# Antibody replacements against a DUF4327 family protein

The target is a DUF4327 family protein from Oscillatoriales: MIPTVTHPMVKLQRQVRSLVDSKIIKTTDRIWKISLLYGEEWAHWKQELLEFGFTMQDTIGDLLAVEAWDEE

The starting antibody Fv, numbered sequentially along each chain: VH: EVQLQQSGTVLARPGTSVKMSCKASGYTFTIYAMHWVKQRPGQGLEWIGSINLETGGANYKQKFKGKAKLTAVTSASTAYMEVNSLTNEDSAVYYCTRLGLSSEDDYWGQGTLVTVSA VL: DIQMTQTTSSLSASLGDRVTIGCRASQDVENEVNWYQQKPDGAVRLLIYYANNLRSGVPSRFSGSGSGTHFSLTISNLEQEDIGTYFCHQLYKEPPTFGSGTKLEIK

Folding the sequences together gives this model.
């Protein structure tokens, strides 16, 4: 079995989960609010989320619920 | 106790630049983004942008791209904003803030007055 | 961008009055509106978050209501320390935007 490389969006999820656990943001907050916590690096993550089918008005809880990112 | 202490009043000439500071205490500086807000005399509050204090990456409202530059020195728990090419429209009070985006944990600096005059 | 409109730019009231400050959003923002107080010396503090939640340490004479496009801040039993300017602020859609403010004076 070939080991899989961790999808870069899993790193984003872990960072966002840490912010939720620290109560800086809530799972009911909208995804766009993450942009206020990440600078220009956010543009890449935003593009990836949009291509995956998210909108910036979807919730952080929806982002954290994704179990697999390889849908292509 | 969370405190945001801003630098003092600036009197500047048109065409110059000003760099103002915001020193944070009472929390781990890099965990939260620092936001900057402008208030011209007799007007409301206008969001300028924010900086990720862990990475140094900044996000700006479009009208402030190229006009304002957000930086920080994390070892000093201090955020900075530089406003260039000053005009009378830049005369304002500028606040740094740890905005309460999803909670009541919202903290503001006392503001820095910038007055631009010939 | 979402515009937050406070049609009353200033109002004057007496100690002990009940005052209501309105705020209208240019589109539906659900309950994602905060209210801020700016004291005459320029100090800014959060009063109400998510339309109707009172921040810890803010007097209970402050209350918020509304959803969708119409929001209000009510101050009951007006006190001298309530002098200042009040701003609504939406957190529904980027960029976050503030209302133009309502200045409250006590006559």
């Amino acid at each position: 079995m070939i080991p899989t490389v961790t999808h870069p969006m899993v790193k984003l999820q872990r960072q966002v989960r840490s912010l939720v656990d620290s109560k800086i943001i809530k799972t009911t907050d909208r995804i766009w609010k993450i942009s206020l916590l990440y600078g220009e690096e956010w543009a890449h993550w935003k593009q990836e989320l949009l291509e995956f089918g998210f909108t910036m008005q979807d919730t952080i809880g929806d982002l954290l619920a994704v179990e697999a990112w390889d849908e292509e | 106790e969370v405190q945001l202490q801003q630098s003092g009043t600036v009197l500047a000439r048109p065409g110059t630049s000003v760099k103002m500071s915001c020193k944070a205490s009472g929390y781990t500086f890099t965990i939260y983004a620092m936001h900057w807000v402008k208030q011209r005399p007799g007007q409301g509050l206008e969001w300028i942008g924010s900086i990720n204090l862990e990475t140094g990456g900044a996000n700006y409202k479009q009208k402030f791209k190229g006009k304002a530059k957000l930086t920080a020195v994390t070892s000093a728990s201090t955020a900075y904003m530089e406003v260039n090419s000053l005009t009378n429209e830049d005369s304002a009070v500028y606040y740094c803030t740890r905005l309460g985006l999803s909670s009541e944990d919202d903290y503001w600096g006392q503001g820095t007055l910038v007055t631009v005059s010939a | 961008d979402i515009q937050m409109t406070q049609t009353t730019s200033s109002l004057s009231a007496s100690l002990g009055d009940r005052v209501t400050i309105g705020c209208r959003a240019s589109q539906d923002v659900e309950n994602e509106v905060n209210w801020y107080q700016q004291k005459p010396d320029g100090a800014v503090r959060l009063l109400i978050y998510y339309a109707n939640n009172l921040r810890s340490g803010v007097p209970s004479r402050f209350s918020g209501s509304g959803s969708g496009t119409h929001f209000s801040l009510t101050i009951s039993n007006l006190e001298q320390e309530d002098i200042g300017t009040y701003f609504c602020h939406q957190l529904y859609k980027e960029p976050p935007t503030f209302g133009s403010g309502t200045k409250l004076e006590i006559k």

All structures and binding effects here are computed estimates that would need confirming by experiment.

## Replacing heavy-chain L53

How does heavy-chain L to P at position 53 affect recognition of the target? Predicted recognition suffers. L53, in CDR-H2, has no steady target contact, yet the mutant cannot be placed confidently on the target. Contacts do not explain this, though proline may restrict the loop in a way that suits its present neighbours poorly. The starting sequence remains the working design.

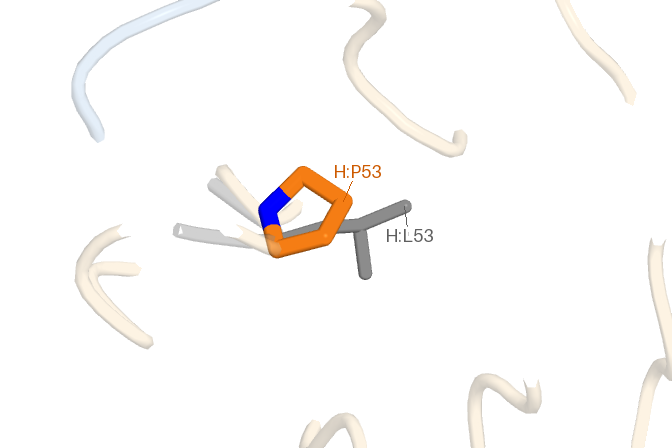
Heavy-chain L to P at position 53 has no target residue near enough to draw; close-ups show old side chains in gray, new ones in orange and target residues in blue. Here and below, any dashes link polar atoms that lie close in one sampled model; the text goes by what most predictions agree on, which may be fewer bonds.

## Replacing light-chain E32

Is light-chain E to Q at position 32 likely to make the binder stickier? No, binding is likely unchanged. In CDR-L1, E32 forms salt bridges with target R30 and K33, while neutral glutamine only hydrogen-bonds to K33. Heavy-chain I31 and S102 also lose contacts with target I24 and K26, respectively. A polar side chain seems sufficient here, but E32 stays.

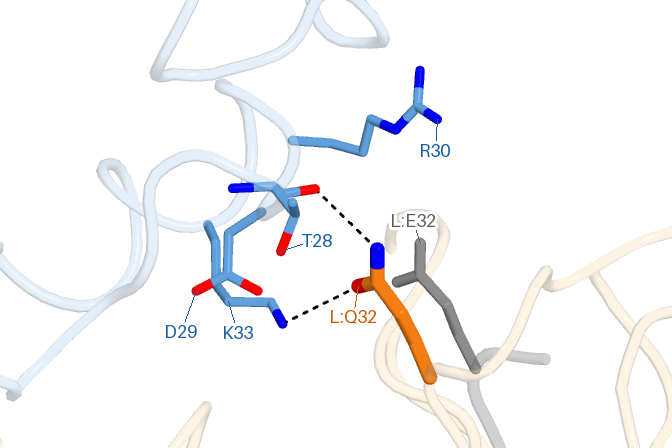
Light-chain E to Q at position 32, with target D29, R30 and K33.

## Replacing heavy-chain Y32 and S50, light-chain E30 and E94

Does it hurt binding to combine heavy-chain Y to F at position 32 and S to R at 50 with light-chain E to P at 30 and E to R at 94? Yes, it is predicted to hurt. In the working design, heavy-chain Y32 rests against target I24, and S50 hydrogen-bonds to the backbone of target L36. Light-chain E30 pairs with target R30, and E94 lies against target W32. Proline cannot form a salt bridge and the arginines may crowd the interface, but no reliable pose emerges to show which matters. None is kept.

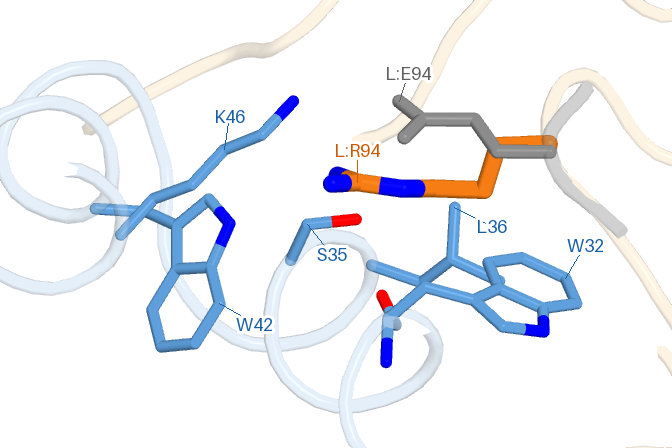
Light-chain E to R at position 94, laid onto the earlier design's pose, with target W32, S35 and L36.

## Replacing heavy-chain I31, G57 and L101, light-chain Y50

Keep, cut or indifferent: heavy-chain I to K at position 31, G to S at 57 and L to D at 101, with light-chain Y to I at 50? Cut; predicted binding worsens. Heavy-chain I31 and L101 lean on target I24 and L36, respectively, and G57 grazes the target's G39 loop. Light-chain Y50 hydrogen-bonds to target D29 and K33. The mutant's placement is uncertain. Putting a charge beside target L36 or losing the tyrosine hydroxyl could each be costly.

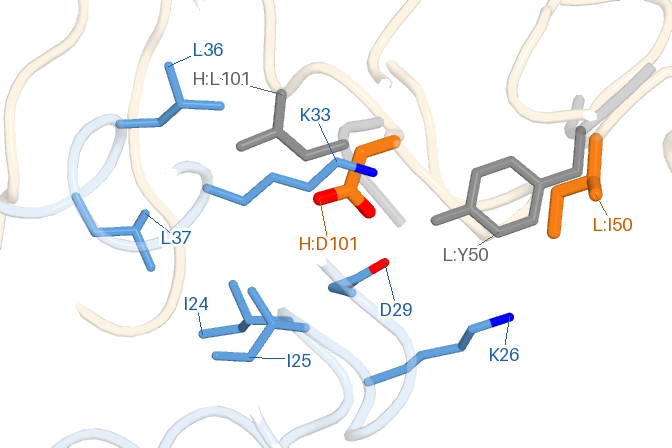
Heavy-chain L to D at position 101 and light-chain Y to I at 50, with target D29, K33 and L36.

## Replacing heavy-chain A33, S50, G57 and L101

Do heavy-chain A to L at position 33, S to D at 50, G to A at 57 and L to I at 101 favour binding or disfavour it? The prediction disfavours it, so all are dropped. Heavy-chain A33, S50 and L101 meet target L36 and L37, while G57 lies by the following loop. Leucine at 33 may be too bulky, and aspartate cannot donate serine's hydrogen bond. Without a dependable pose, these remain guesses.

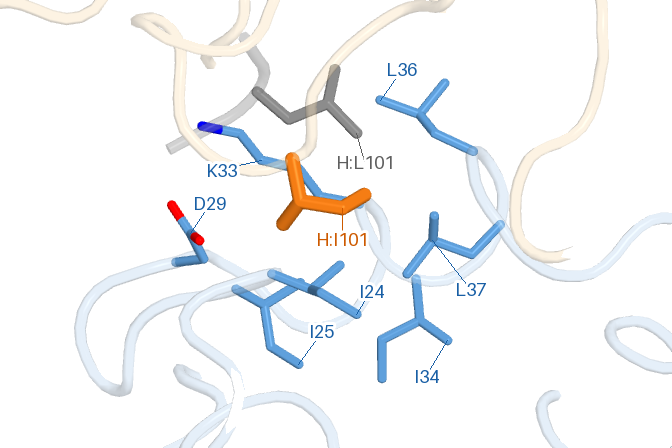
Heavy-chain L to I at position 101, with target K33, L36 and L37.

## Replacing heavy-chain H35, T55 and N59, light-chain K93

What happens to recognition with heavy-chain H to I at position 35, T to Y at 55 and N to Y at 59, plus light-chain K to Q at 93? Modelled recognition looks essentially the same. Heavy-chain Y55 trades a hydrogen bond to target E41 for packing against target L19 and Y38. Y59 settles onto target S35, G39 and W42, but I35 loses hold of target L36. Light-chain Q93, like lysine, only brushes target W32 and Q57.

Heavy-chain N52 also lets go of target L37, and light-chain L91 of target K33. Gains and losses appear to cancel, and the working design stands.

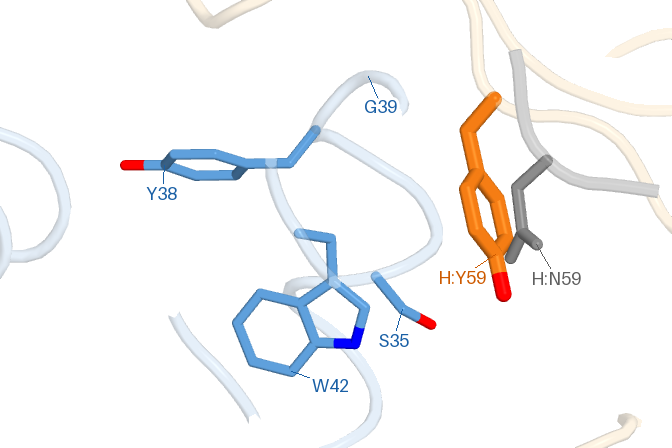
Heavy-chain N to Y at position 59, with target S35, G39 and W42.

## Replacing heavy-chain E54, light-chain E30, V33 and K93

Is the binder stickier with heavy-chain E to K at position 54 and light-chain E to N at 30, V to L at 33 and K to Y at 93? No, likely less sticky. Of the original residues, only light-chain E30 has a firm contact, its salt bridge to target R30. Asparagine lacks that charge, a plausible cost, but the pose is unresolved and no single replacement can be blamed. The set is discarded.

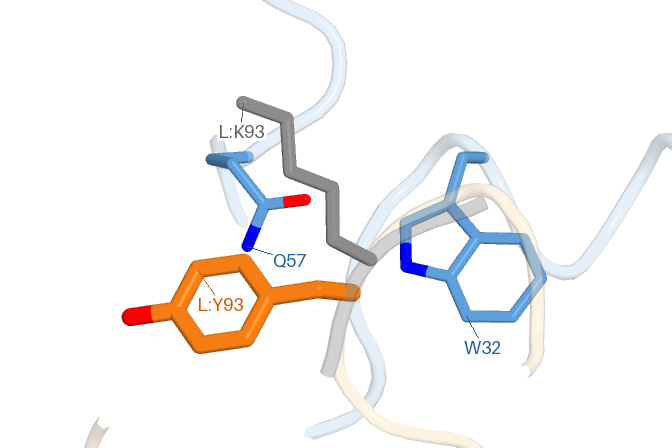
Light-chain K to Y at position 93, with target W32 and Q57.

## Replacing light-chain K93

Does light-chain K to I at position 93 hurt binding? Yes, the prediction worsens, and lysine stays. This CDR-L3 residue only skims target W32 and Q57, so lost contacts hardly explain why the mutant finds no convincing pose. Isoleucine branches close to the backbone, which may suit this loop poorly.

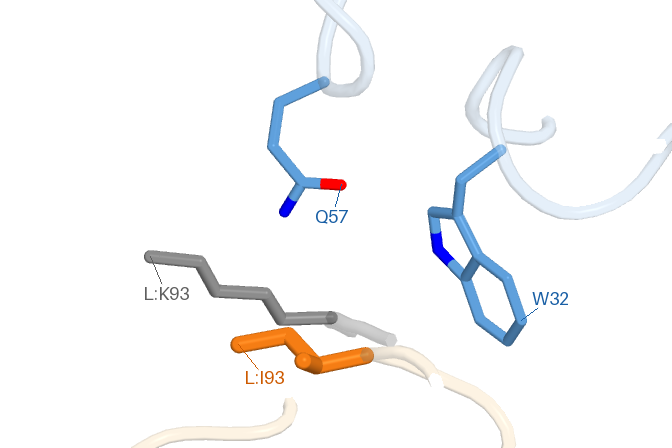
Light-chain K to I at position 93, with target W32 and Q57.

## Replacing heavy-chain A58, light-chain E32 and Y92

What is the call on heavy-chain A to T at position 58, with light-chain E to H at 32 and Y to R at 92? Cut; computed binding worsens. Heavy-chain A58 is marginal to the interface. Light-chain Y92 lies on target Q57, and its backbone hydrogen-bonds to target W32 and Q57. The mutant has no trustworthy pose, but removing light-chain E32's negative charge while adding arginine near target R30 and K33 could create repulsion.

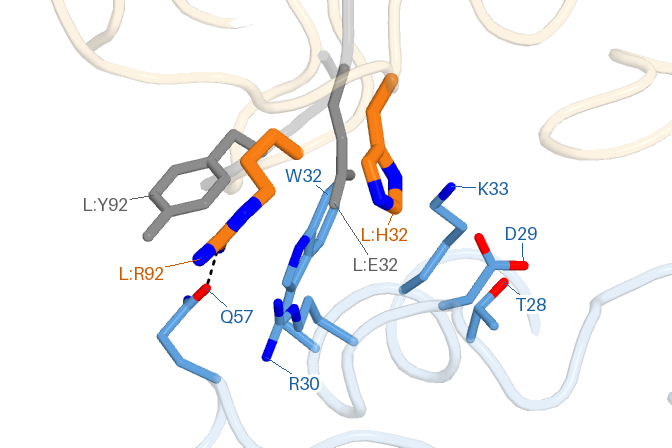
Light-chain Y to R at position 92 and E to H at 32, with target R30, W32, K33 and Q57.

## Replacing heavy-chain A33, light-chain E30, E32 and P96

Is binding favoured by heavy-chain A to L at position 33, with light-chain E to D at 30, E to L at 32 and P to I at 96? It is predicted to be disfavoured, and none is retained. The light-chain glutamates face target R30 and K33; aspartate has less reach, and leucine offers no polar partner. The other replacements disturb residues that meet target L37 (heavy-chain A33) and W32 (light-chain P96). With the pose uncertain, any could contribute.

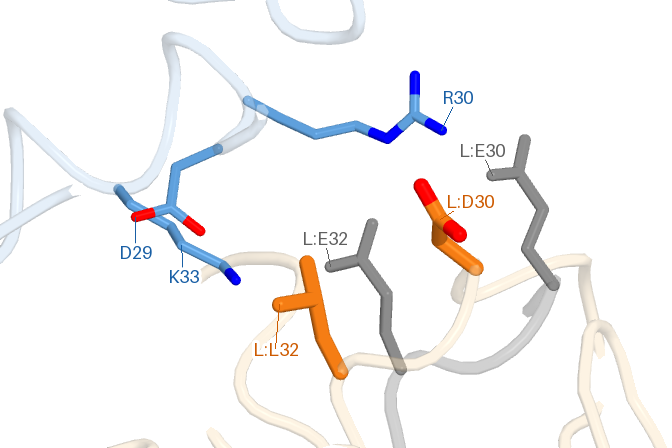
Light-chain E to L at position 32 and E to D at 30, laid onto the earlier design's pose, with target D29, R30 and K33.

## Replacing heavy-chain A33, G57 and S103, light-chain L91

How does recognition respond to heavy-chain A to V at position 33, G to N at 57 and S to G at 103, with light-chain L to F at 91? Predicted recognition improves, and this becomes the working design. Heavy-chain V33 maintains packing on target L37, N57 now lies against target Y38 and G39, and G103 lightly touches target K26. Light-chain F91 brushes target W32 and K33, without leucine's backbone hydrogen bond to K33.

Heavy-chain L101 and S102 lose contacts with target L36 and D29, respectively, and light-chain E32 loses its salt bridge to target K33. A closer overall fit may outweigh these losses, though the credit cannot be divided.

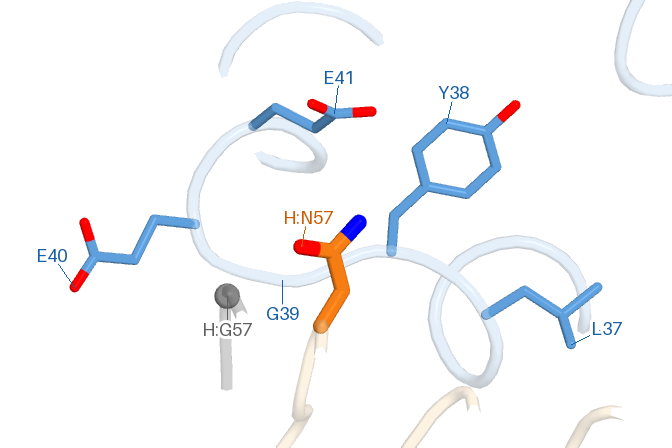
Heavy-chain G to N at position 57, with target Y38, G39 and E40.

## Replacing heavy-chain N52, N57 and N59, light-chain K93

Is the binder stickier with heavy-chain N to W at position 52, N to I at 57 and N to I at 59, plus light-chain K to L at 93? No, likely far less sticky. These CDR-H2 asparagines line target S35 to G39, with N52 and N59 hydrogen-bonding to its backbone, while light-chain K93 contributes little contact. Removing all those amides may leave the target backbone without partners, although no clear pose confirms it. The mutant is dropped.

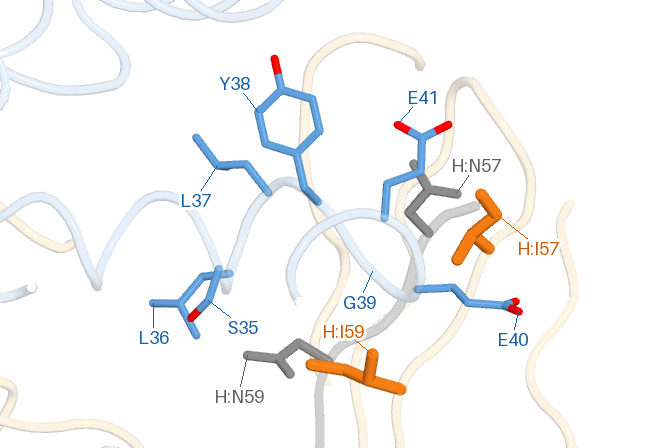
Heavy-chain N to I at positions 57 and 59, with target S35, L37, Y38 and G39.

## Replacing light-chain K93

Does light-chain K to Y at position 93 hurt binding on its own? No, it is predicted to help greatly, and it joins the working design. Where lysine only grazes target W32 and Q57, tyrosine packs against Q57. Its flat ring probably supplies a surface that glutamine, isoleucine and leucine cannot. Its earlier appearance in a losing mutant shows how companions or background can mask a useful replacement.

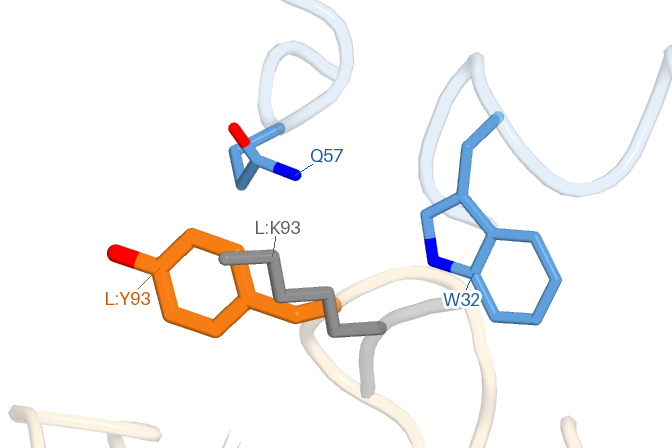
Light-chain K to Y at position 93, with target W32 and Q57.

## Replacing heavy-chain N52

Keep, cut or indifferent on heavy-chain N to W at position 52? Indifferent; predicted binding is flat, so N52 stays. Tryptophan gives up the hydrogen bond to target L37's backbone but spreads across target L19, I24 and L37. Heavy-chain N57 takes over that bond, and S102 gains packing on target K26. The exchange looks even.

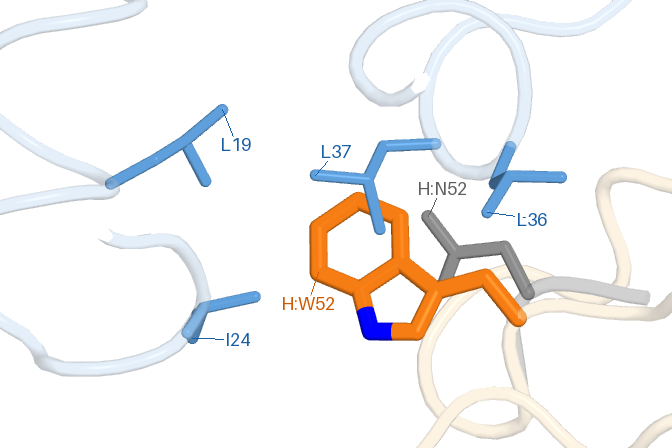
Heavy-chain N to W at position 52, with target L19, I24 and L37.

## Replacing heavy-chain I31 and N52, light-chain V33

Do heavy-chain I to K at position 31 and N to W at 52, with light-chain V to L at 33, favour binding or disfavour it? Neither, the prediction suggests, and the working design is unchanged. Heavy-chain W52 covers the same hydrophobic patch, N57 again bonds to target L37, and N59 gains a hydrogen bond to target S35. Heavy-chain K31 just reaches target I24, while light-chain position 33 stays clear of the target. Heavy-chain Y32 and V33 lose their packing on target I24 and L37, perhaps offsetting the gains.

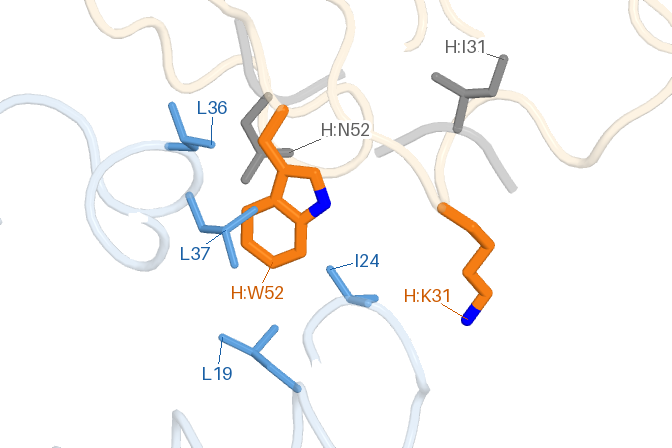
Heavy-chain N to W at position 52 and I to K at 31, with target L19, I24 and L37.

## Replacing heavy-chain I31, N52 and L53

What do heavy-chain I to K at position 31, N to W at 52 and L to P at 53 do to recognition? Predicted recognition improves, and all three enter the working design. Heavy-chain W52 packs on target I24 and L37, K31 skims target S22 and I24, and N57 bonds to target L37's backbone. Heavy-chain Y32 and V33 again lose packing.

These contacts resemble the previous mutant's and do not explain the gain. Heavy-chain P53 has no steady target contact, and it did poorly alone in the starting design. It may shape the loop usefully beside tryptophan, but its effect here is not isolated.

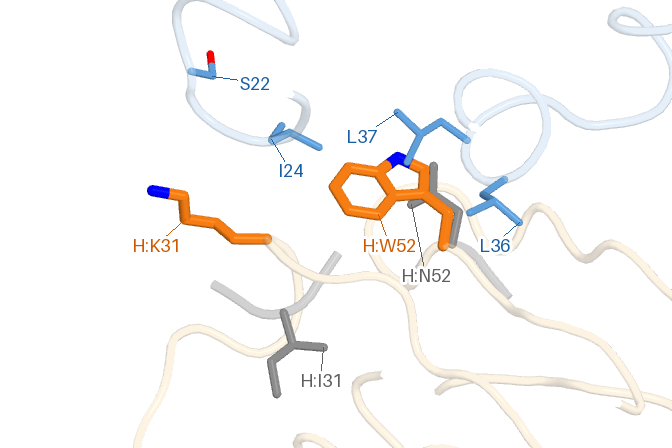
Heavy-chain N to W at position 52 and I to K at 31, with target S22, I24 and L37.

## Replacing light-chain F91

Is light-chain F to L at position 91 likely to make the binder stickier? No, likely less sticky, so F91 stays. Both residues now hydrogen-bond through their backbone to target W32, and the mutant even restores heavy-chain S102's bond to target D29. The contacts leave the decline unexplained; the larger ring may support CDR-L3 better.

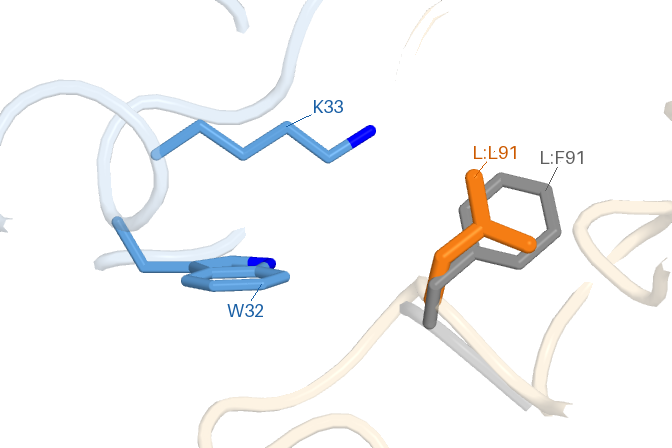
Light-chain F to L at position 91, with target W32 and K33.

## Replacing light-chain E30, F91 and Y92

Do light-chain E to D at position 30, F to L at 91 and Y to K at 92 hurt binding? Yes, predicted binding is far worse, and the mutant is rejected. Light-chain D30 keeps the salt bridge to target R30, and L91 and K92 keep their backbone bonds to target W32. K92 still lies against target R30 and Q57, but brings a positive charge close to R30. Repulsion plausibly adds to the cost of leucine at 91, despite extra contacts from heavy-chain W52 and S102. The shorter aspartate may also play a part.

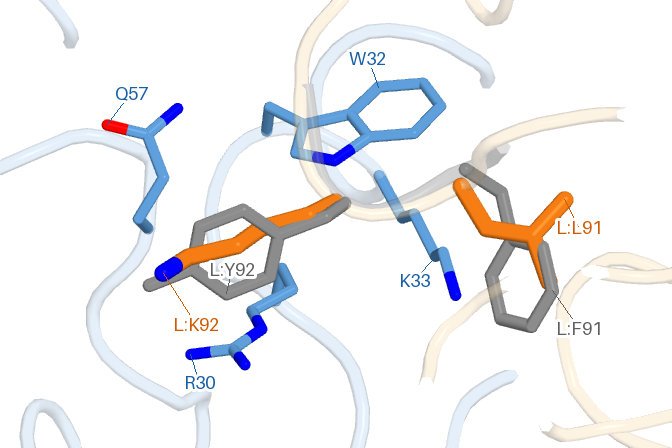
Light-chain Y to K at position 92 and F to L at 91, with target R30, W32, K33 and Q57.

## The resulting design and the target's preferences

The best design carries heavy-chain K31, V33, W52, P53, N57 and G103, with light-chain F91 and Y93. Its interface is modelled confidently, and its predicted binding is far better than at the start.

Its sequence is: VH: EVQLQQSGTVLARPGTSVKMSCKASGYTFTKYVMHWVKQRPGQGLEWIGSIWPETGNANYKQKFKGKAKLTAVTSASTAYMEVNSLTNEDSAVYYCTRLGLSGEDDYWGQGTLVTVSA VL: DIQMTQTTSSLSASLGDRVTIGCRASQDVENEVNWYQQKPDGAVRLLIYYANNLRSGVPSRFSGSGSGTHFSLTISNLEQEDIGTYFCHQFYYEPPTFGSGTKLEIK

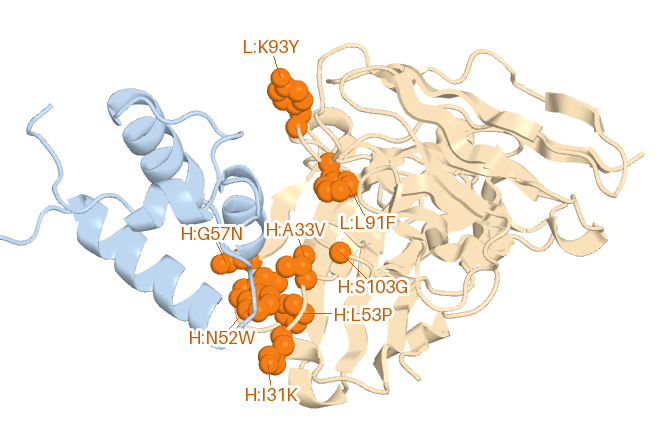
The whole final complex, with the target in pale blue, the binder in pale orange and side chains that differ from the start as orange spheres.

On the heavy chain, the predictions favour side chains that cover the target's hydrophobic patch: V33 and H35 against target L36, and W52 against target I24 and L37, although tryptophan alone brings no gain. Polar N57 and N59 suit the target backbone from S35 to Y38. The backbones of heavy-chain L101 and S102 hold target K33 and K26.

On the light chain, they favour aromatic residues at 91 to 93, beside target R30, W32 and Q57, with the clearest evidence for Y93 and then F91. Light-chain E94 and P96 pack against target W32. Acidic E30 and E32 complement target R30, though glutamine is tolerated at 32 in the starting design.

The predictions argue against isoleucine at light-chain 93 and leucine at 91. Less firmly, because the evidence comes from combined replacements, they discourage positive charge at light-chain 92, loss of the acid at light-chain 30, leucine at heavy-chain 33, and removing the CDR-H2 asparagines together.